A tryptophan in one of the target's loops is the most distinctive residue at this site, which otherwise mixes acidic side chains with small hydrophobic ones across loops and strands. The target is TreP, from an unclassified Twortvirinae phage (the sequence may be just one domain), and the binder is a 124-residue nanobody. Every structure and binding effect here is computed, and none is measured.

Target sequence: MKSKEFEERIKELGYEYNCDTQEIEDGIIVEYARTKEGQTLLCVTNSYEFDIDTAWGAFEGMELEKQDELFYLFYLYARTPIHERGLRINKKEVTNHEFSIDRD

Starting nanobody: QVKLEESGGGSVQTGGSLRLTCAASGRTSSLKLMGWFRQAPGKEREFVSGISLSSGGTGYADSVKGRFTISRDNAKNTVDLQMNSLKPEDTAIYYCAASRARYGLRYLDSYSYWGQGTQVTVSS

Numbering runs sequentially along each chain and follows no antibody scheme. In the starting model, the nanobody's CDR3 makes most of the contacts, including those with that tryptophan, W56, while CDR2 meets the target's I24. All mutations are in the nanobody. Each mutant is made from the baseline, meaning the best design so far, and compared with it.

With S52G+L105I, the predicted complex stays about as strong as before. In CDR2, S52 rests against the target's I24, which glycine only grazes. In CDR3, L105 lies against the target's E23 and I24, and isoleucine keeps just I24. These small losses seem affordable, perhaps because a hydrophobic side chain still covers I24. The starting design remains the baseline.

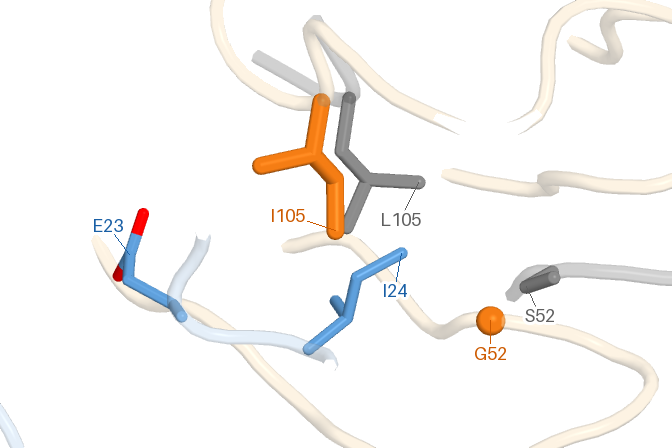
S52G+L105I beside the target's E23 and I24, with old side chains in gray, new ones in orange and target residues in blue. Throughout, dashed lines are the polar contacts of just the one model drawn; the description keeps to bonds found in a majority of the models.

Binding with D109N is predicted to worsen. D109, in CDR3, hydrogen bonds to the target's T40, including its backbone. Asparagine instead bonds to the backbone of G38 and leans on Q39. Elsewhere, the binder's G104 gains a backbone hydrogen bond to the target's Y32, but Y103 loses its packing with the target's E25, and L105 with E23. The carboxylate probably holds the loop in place at T40 better than a neutral amide can, and the baseline keeps it.

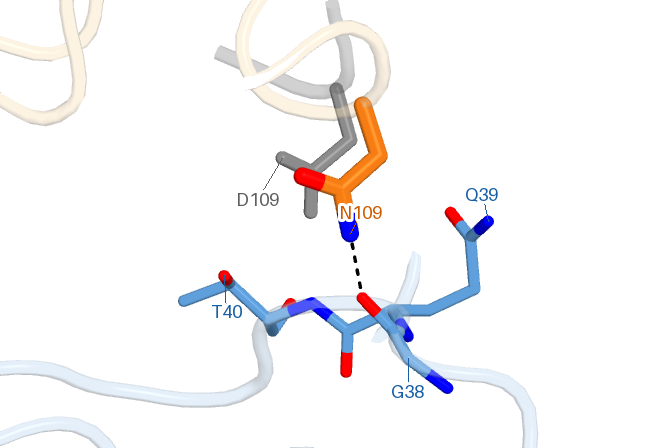
D109N with the target's G38, Q39 and T40.

The R102Y mutant, built from the same baseline, is predicted to be a far weaker binder. R102, in CDR3, forms a salt bridge with the target's D51. With tyrosine there, the nanobody cannot be placed reliably on the target, so there are no new contacts to read. The likely cause is that a neutral, rigid ring cannot replace a long, positive side chain reaching for a carboxylate.

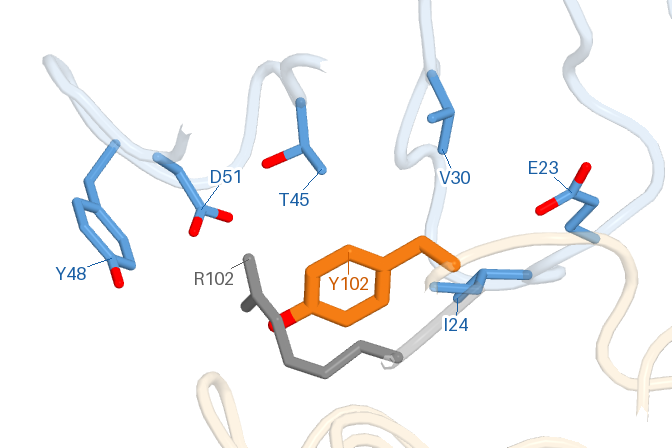
R102Y with target residues including T45, Y48 and D51.

If T58N were made, predicted binding would be essentially untouched. This CDR2 position only brushes the target's E23 and I24, whether it holds threonine or asparagine. Swapping small polar residues at the rim appears to matter little, and the baseline stays as it is.

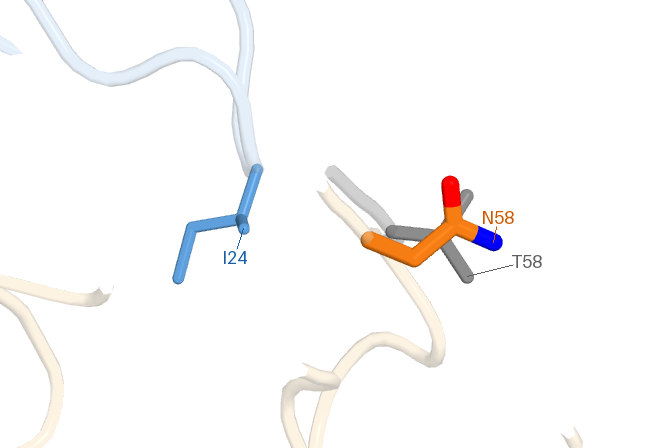
T58N next to the target's I24.

Next comes G57R+R106K, which badly hurts predicted binding. G57, in CDR2, has marginal contact with the target's I24, while R106, in CDR3, lies along the target's E23 and forms a salt bridge with it. The mutant has no dependable docked structure. Arginine may be too bulky for the glycine's place, or lysine, despite its charge, may be a poor substitute for the broad guanidinium group. The pair cannot tell us which.

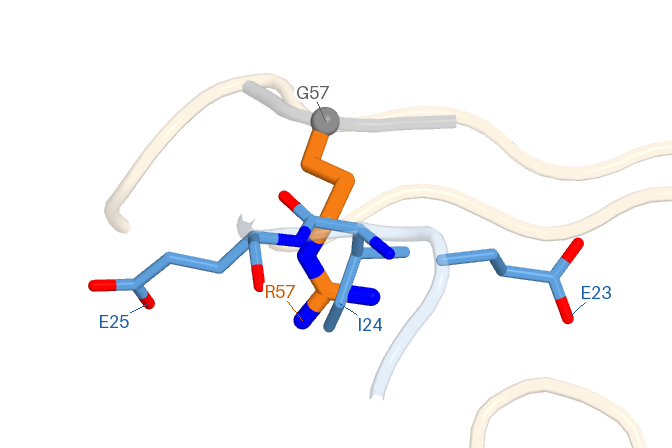
G57R near the target's E23, I24 and E25, with the mutant overlaid on the baseline's pose.

Owing to L33P+G104S, the modelled complex weakens sharply. L33, in CDR1, hardly reaches the target's I24, and G104, in CDR3, hydrogen bonds through its backbone to the target's Q22. How the mutant would sit is unresolved. Proline restricts the backbone and serine removes glycine's freedom, so either could distort a binding loop. Neither is kept.

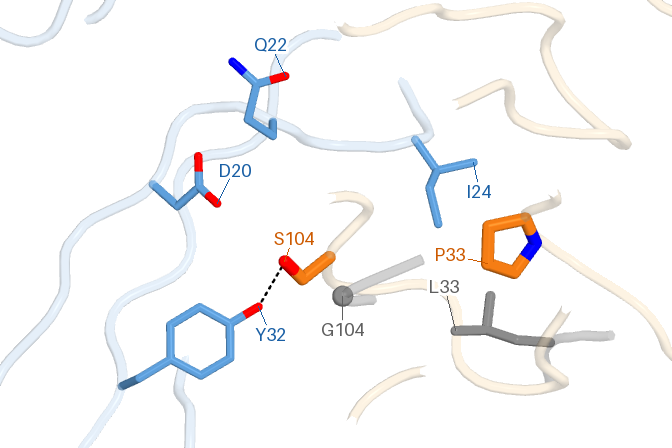
L33P+G104S with the target's D20, Q22, I24 and Y32.

Binding with S52L+Y107E is expected to be much worse. Y107, in CDR3, hydrogen bonds to the target's D20 and lays its ring against Y32 and R34. No trustworthy complex emerges for the mutant. Glutamate might pair with R34, but it also brings negative charge near D20, and leucine may crowd the spot where the binder's S52 meets the target's I24. Either could be responsible.

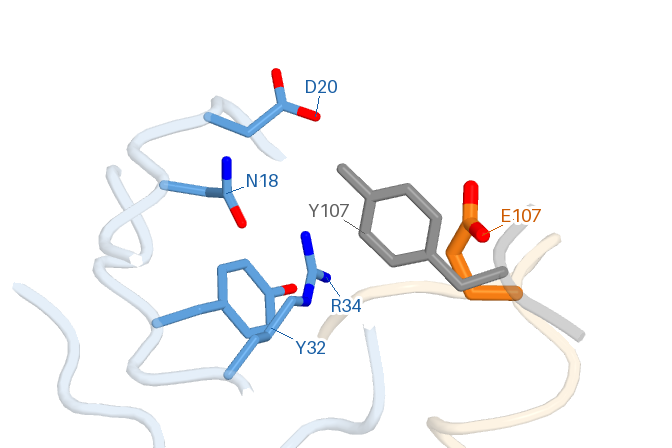
Y107E among the target's N18, D20, Y32 and R34.

Built from the baseline, G59A+Y103E is a far weaker binder in the prediction. G59, in CDR2, just skims the target's E23. Y103, in CDR3, nestles among the target's Q22, I24, E25, I28, V30 and T45 and hydrogen bonds to E25. The mutant's placement is uncertain. I suspect the glutamate, which puts a negative charge in a partly hydrophobic pocket beside an acid, though this pair doesn't clear the alanine.

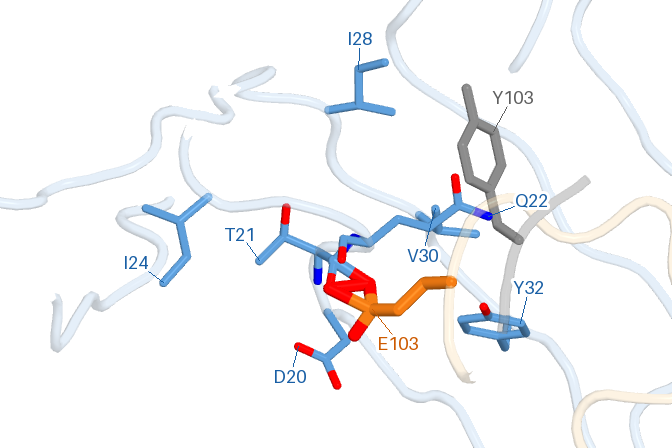
Y103E with target residues including Q22, I24, I28 and V30.

If S55T+Y107Q were made, binding would probably improve, according to the model. In CDR2, T55 keeps the hydrogen bond that serine makes to the backbone of the target's I24. Q107 gives up tyrosine's bond to the target's D20, stays against Y32, and hydrogen bonds to R34 where the ring simply lay against it. A neutral amide may suit this spot because it can accept a bond from arginine without repelling D20. Threonine's extra methyl could also help, so the credit belongs to the pair, which becomes the new baseline.

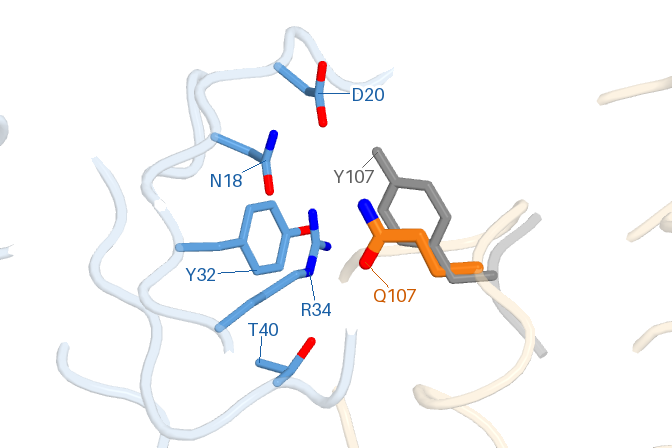
Y107Q with the target's N18, D20, Y32, R34 and T40.

On this new baseline, S52N+R106K hurts computed binding severely. The contacts at stake are the binder's S52 against the target's I24 and the salt bridge from R106 to the target's E23, and the mutant gives no reliable arrangement to compare. Both mutants carrying R106K have now fared badly, which casts suspicion on lysine, but each has a second mutation that could explain it.

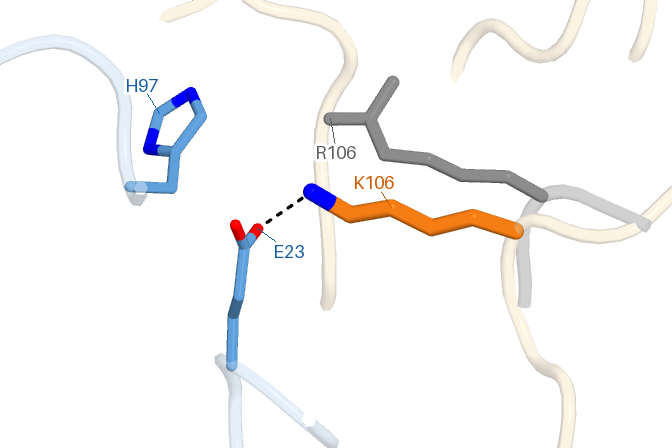
R106K with the target's E23 and H97.

With S52T+Y103L, the predicted complex weakens greatly, and its geometry is left in doubt. Leucine keeps position 103 hydrophobic, but it lacks tyrosine's reach and flat face and cannot offer a hydroxyl to the target's E25. That seems the likelier problem, although threonine also adds a branch at position 52, next to the target's I24. The baseline is unchanged.

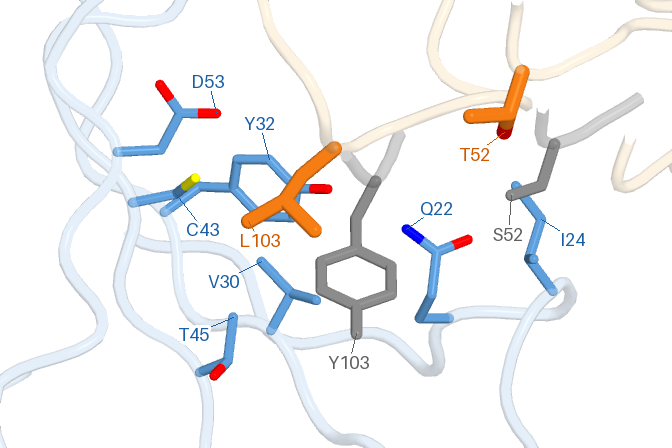
S52T+Y103L with target residues including Q22, I24, V30 and T45.

Binding with A101L+S110T is predicted to improve. Both CDR3 positions start out against the target's W56. Leucine keeps that contact and extends to the target's D53, while T110 draws back to a light touch on W56. The binder's Q107 also gains a hydrogen bond to the target's Y32. Fuller coverage by the longer side chain at 101 is a plausible explanation, but neither mutation is tested alone. Both go into the baseline.

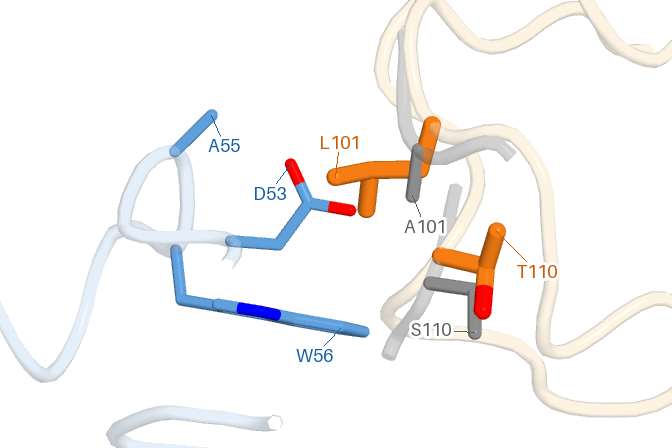
A101L+S110T with the target's D53, A55 and W56.

The T55W mutant of that baseline is predicted to be by far the weaker binder. T55 hydrogen bonds to the backbone of the target's I24, and with tryptophan the model finds no convincing fit. Serine and threonine both make this bond, so the position seems to need a small hydroxyl-bearing residue. An indole has no hydroxyl and probably takes too much room.

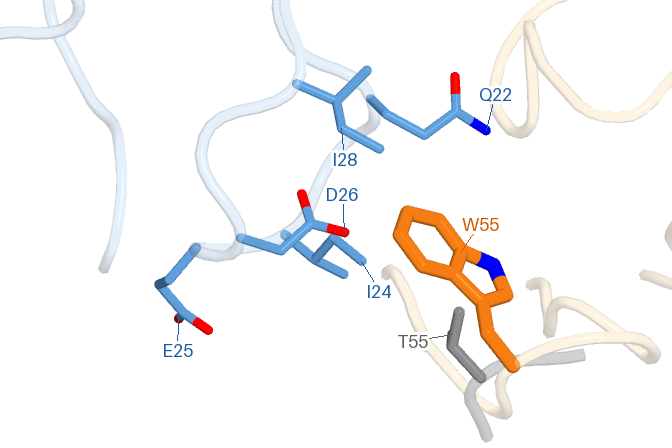
T55W with the target's Q22, I24, E25, D26 and I28.

If L101M+Y103D were made, predicted binding would be heavily compromised. Methionine is a fairly mild replacement for the leucine lying against the target's D53 and W56. Aspartate is a drastic one for Y103, leaving a short, charged group where the ring meets the target's I28 and V30. With no credible structure for the mutant, that contrast is only a clue to the cause.

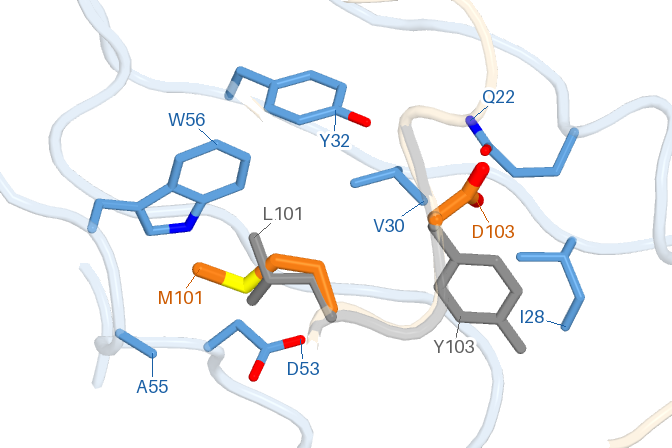
L101M+Y103D, overlaid on the baseline's pose, with target residues including I28, V30, D53 and W56.

Evaluated alone, Y103D also does great harm to predicted binding and leaves the docking unsettled. Losing this tyrosine to aspartate is therefore enough without L101M, whose own effect remains unknown. Aspartate presumably leaves the pocket underfilled and may repel the target's E25, the tyrosine's hydrogen bond partner. Y103 stays.

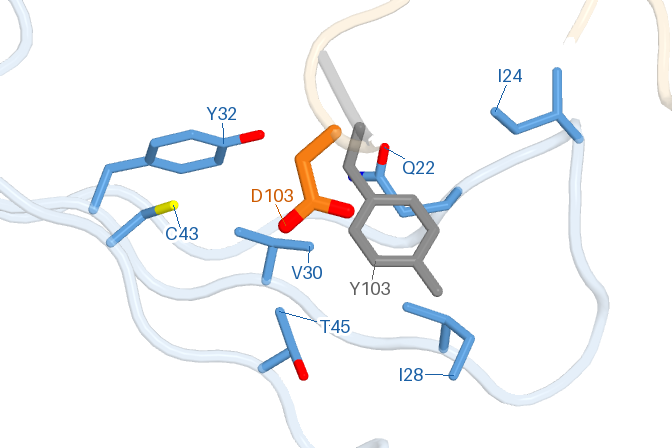
Y103D, overlaid on the baseline's pose, with target residues including Q22, I28, V30 and T45.

Owing to T58I+R102Y, the computed complex is much weaker, with no well-defined binding mode. The binder's T58 has only glancing contact with the target's E23 and I24, whereas R102 supplies the salt bridge to the target's D51. R102Y alone was similarly damaging on the starting design, so it probably accounts for this result, and we learn little about isoleucine at 58.

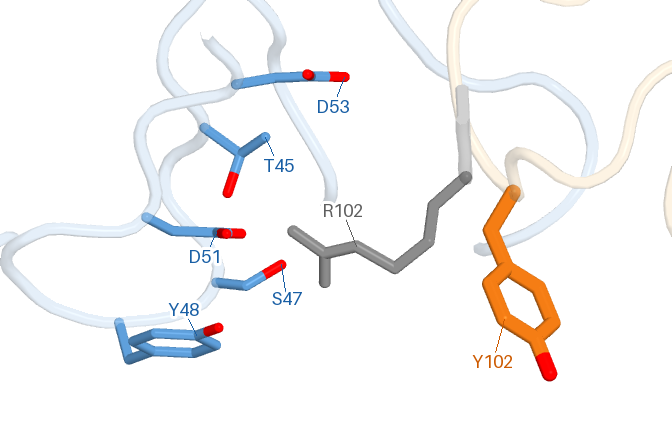
R102Y with the target's T45, S47, Y48, D51 and D53.

Binding with L101K improves in the prediction. Leucine simply rests against the target's D53 and W56. Lysine keeps the W56 contact, forms a salt bridge with D53 and hydrogen bonds to the backbone of the target's A55. It likely suits this patch because its hydrocarbon stem can lie on the indole while its charged tip satisfies the polar groups alongside. The binder's Y103 loses contact with the target's I24, evidently at a tolerable cost, and K101 joins the baseline.

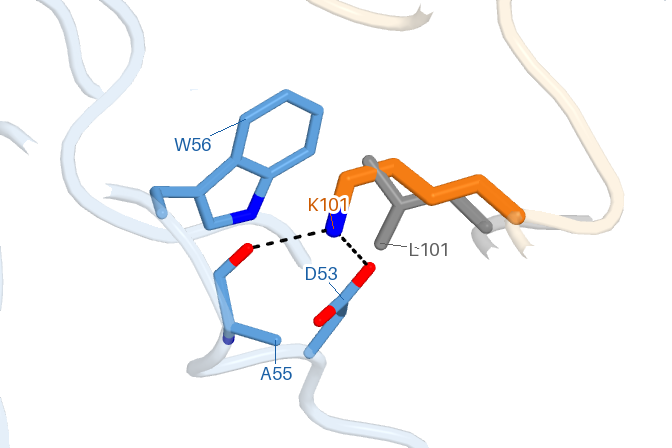
L101K with the target's D53, A55 and W56.

Built from this baseline, R102S+R106S is predicted to bind far more weakly. The salt bridges to the target's D51 and E23 both disappear. S102 makes only faint contact with the target's Q22, S106 has no consistent partner, and the binder's L105 slips off E23. Short, neutral serines apparently cannot stand in for the arginines, though the loss can't be divided between the two.

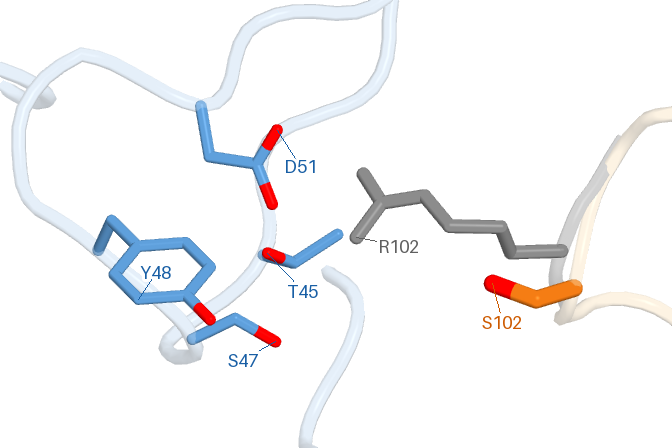
R102S with the target's T45, S47, Y48 and D51.

If G57M+Y103N were made, binding would be expected to suffer greatly. Methionine adds bulk to CDR2 near the target's I24, and asparagine removes the ring that sits among the target's Q22, E25, I28, V30 and T45. The mutant cannot be positioned with any certainty. Since asparagine and leucine are both neutral, the poor results at 103 may reflect lost size and shape as well as charge, but both come with a second mutation.

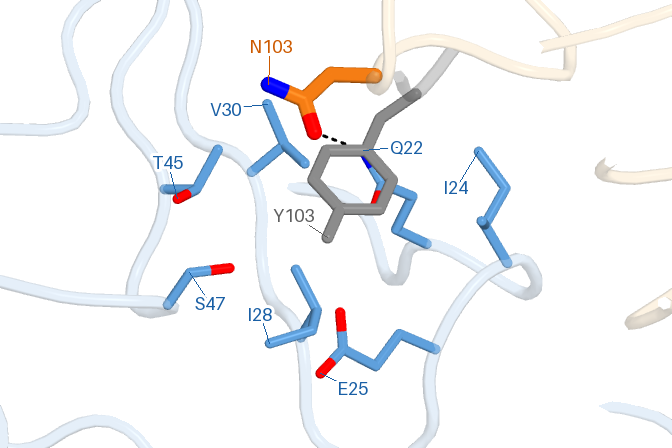
Y103N with target residues including Q22, E25, I28, V30 and T45.

The best design overall is the L101K mutant, which differs from the start by S55T+A101K+Y107Q+S110T. It is predicted to bind far better than the starting nanobody, and its interface is modelled with confidence.

Final nanobody: QVKLEESGGGSVQTGGSLRLTCAASGRTSSLKLMGWFRQAPGKEREFVSGISLSTGGTGYADSVKGRFTISRDNAKNTVDLQMNSLKPEDTAIYYCAASRKRYGLRQLDTYSYWGQGTQVTVSS

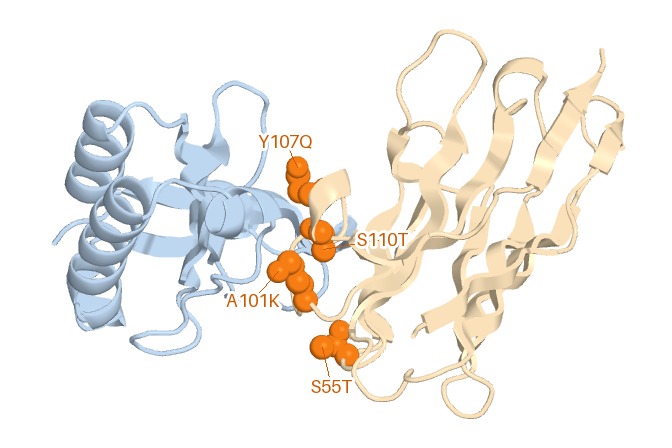
The whole final complex, with the target in pale blue, the binder in pale orange and the side chains that differ from the start as orange spheres.

For this target, the predictions favor a CDR3 with a large aromatic residue flanked by long, positive side chains. The binder's Y103 fills the pocket around the target's I28 and V30 and hydrogen bonds to E25. K101, R102 and R106 pair with the target's D53, D51 and E23 respectively, and lysine at 101 also covers W56. The evidence is direct for positions 101, 102 and 103, while R106 is only ever changed alongside another residue.

Around that core, the predictions favor aspartate at binder position 109 for the target's T40, and serine or threonine at 55 for the backbone of the target's I24. Glycine at 104, bonded to the target's Q22, and leucine or isoleucine at 105, against I24, are sensible to retain. Q107 and T110 each arrive as half of a favorable pair, but neither is among the final model's main contacts, so their individual value is uncertain. Position 58 tolerates asparagine.

The mutations to avoid, as far as the predictions go, are those that shrink Y103 or make it acidic, remove the charge at 102 or 109, or put a bulky residue at 55. Be wary too of replacing R106, enlarging S52 or G57, or altering the backbone's freedom at 33 and 104, since all of these appear only in double mutants with much weaker predicted binding.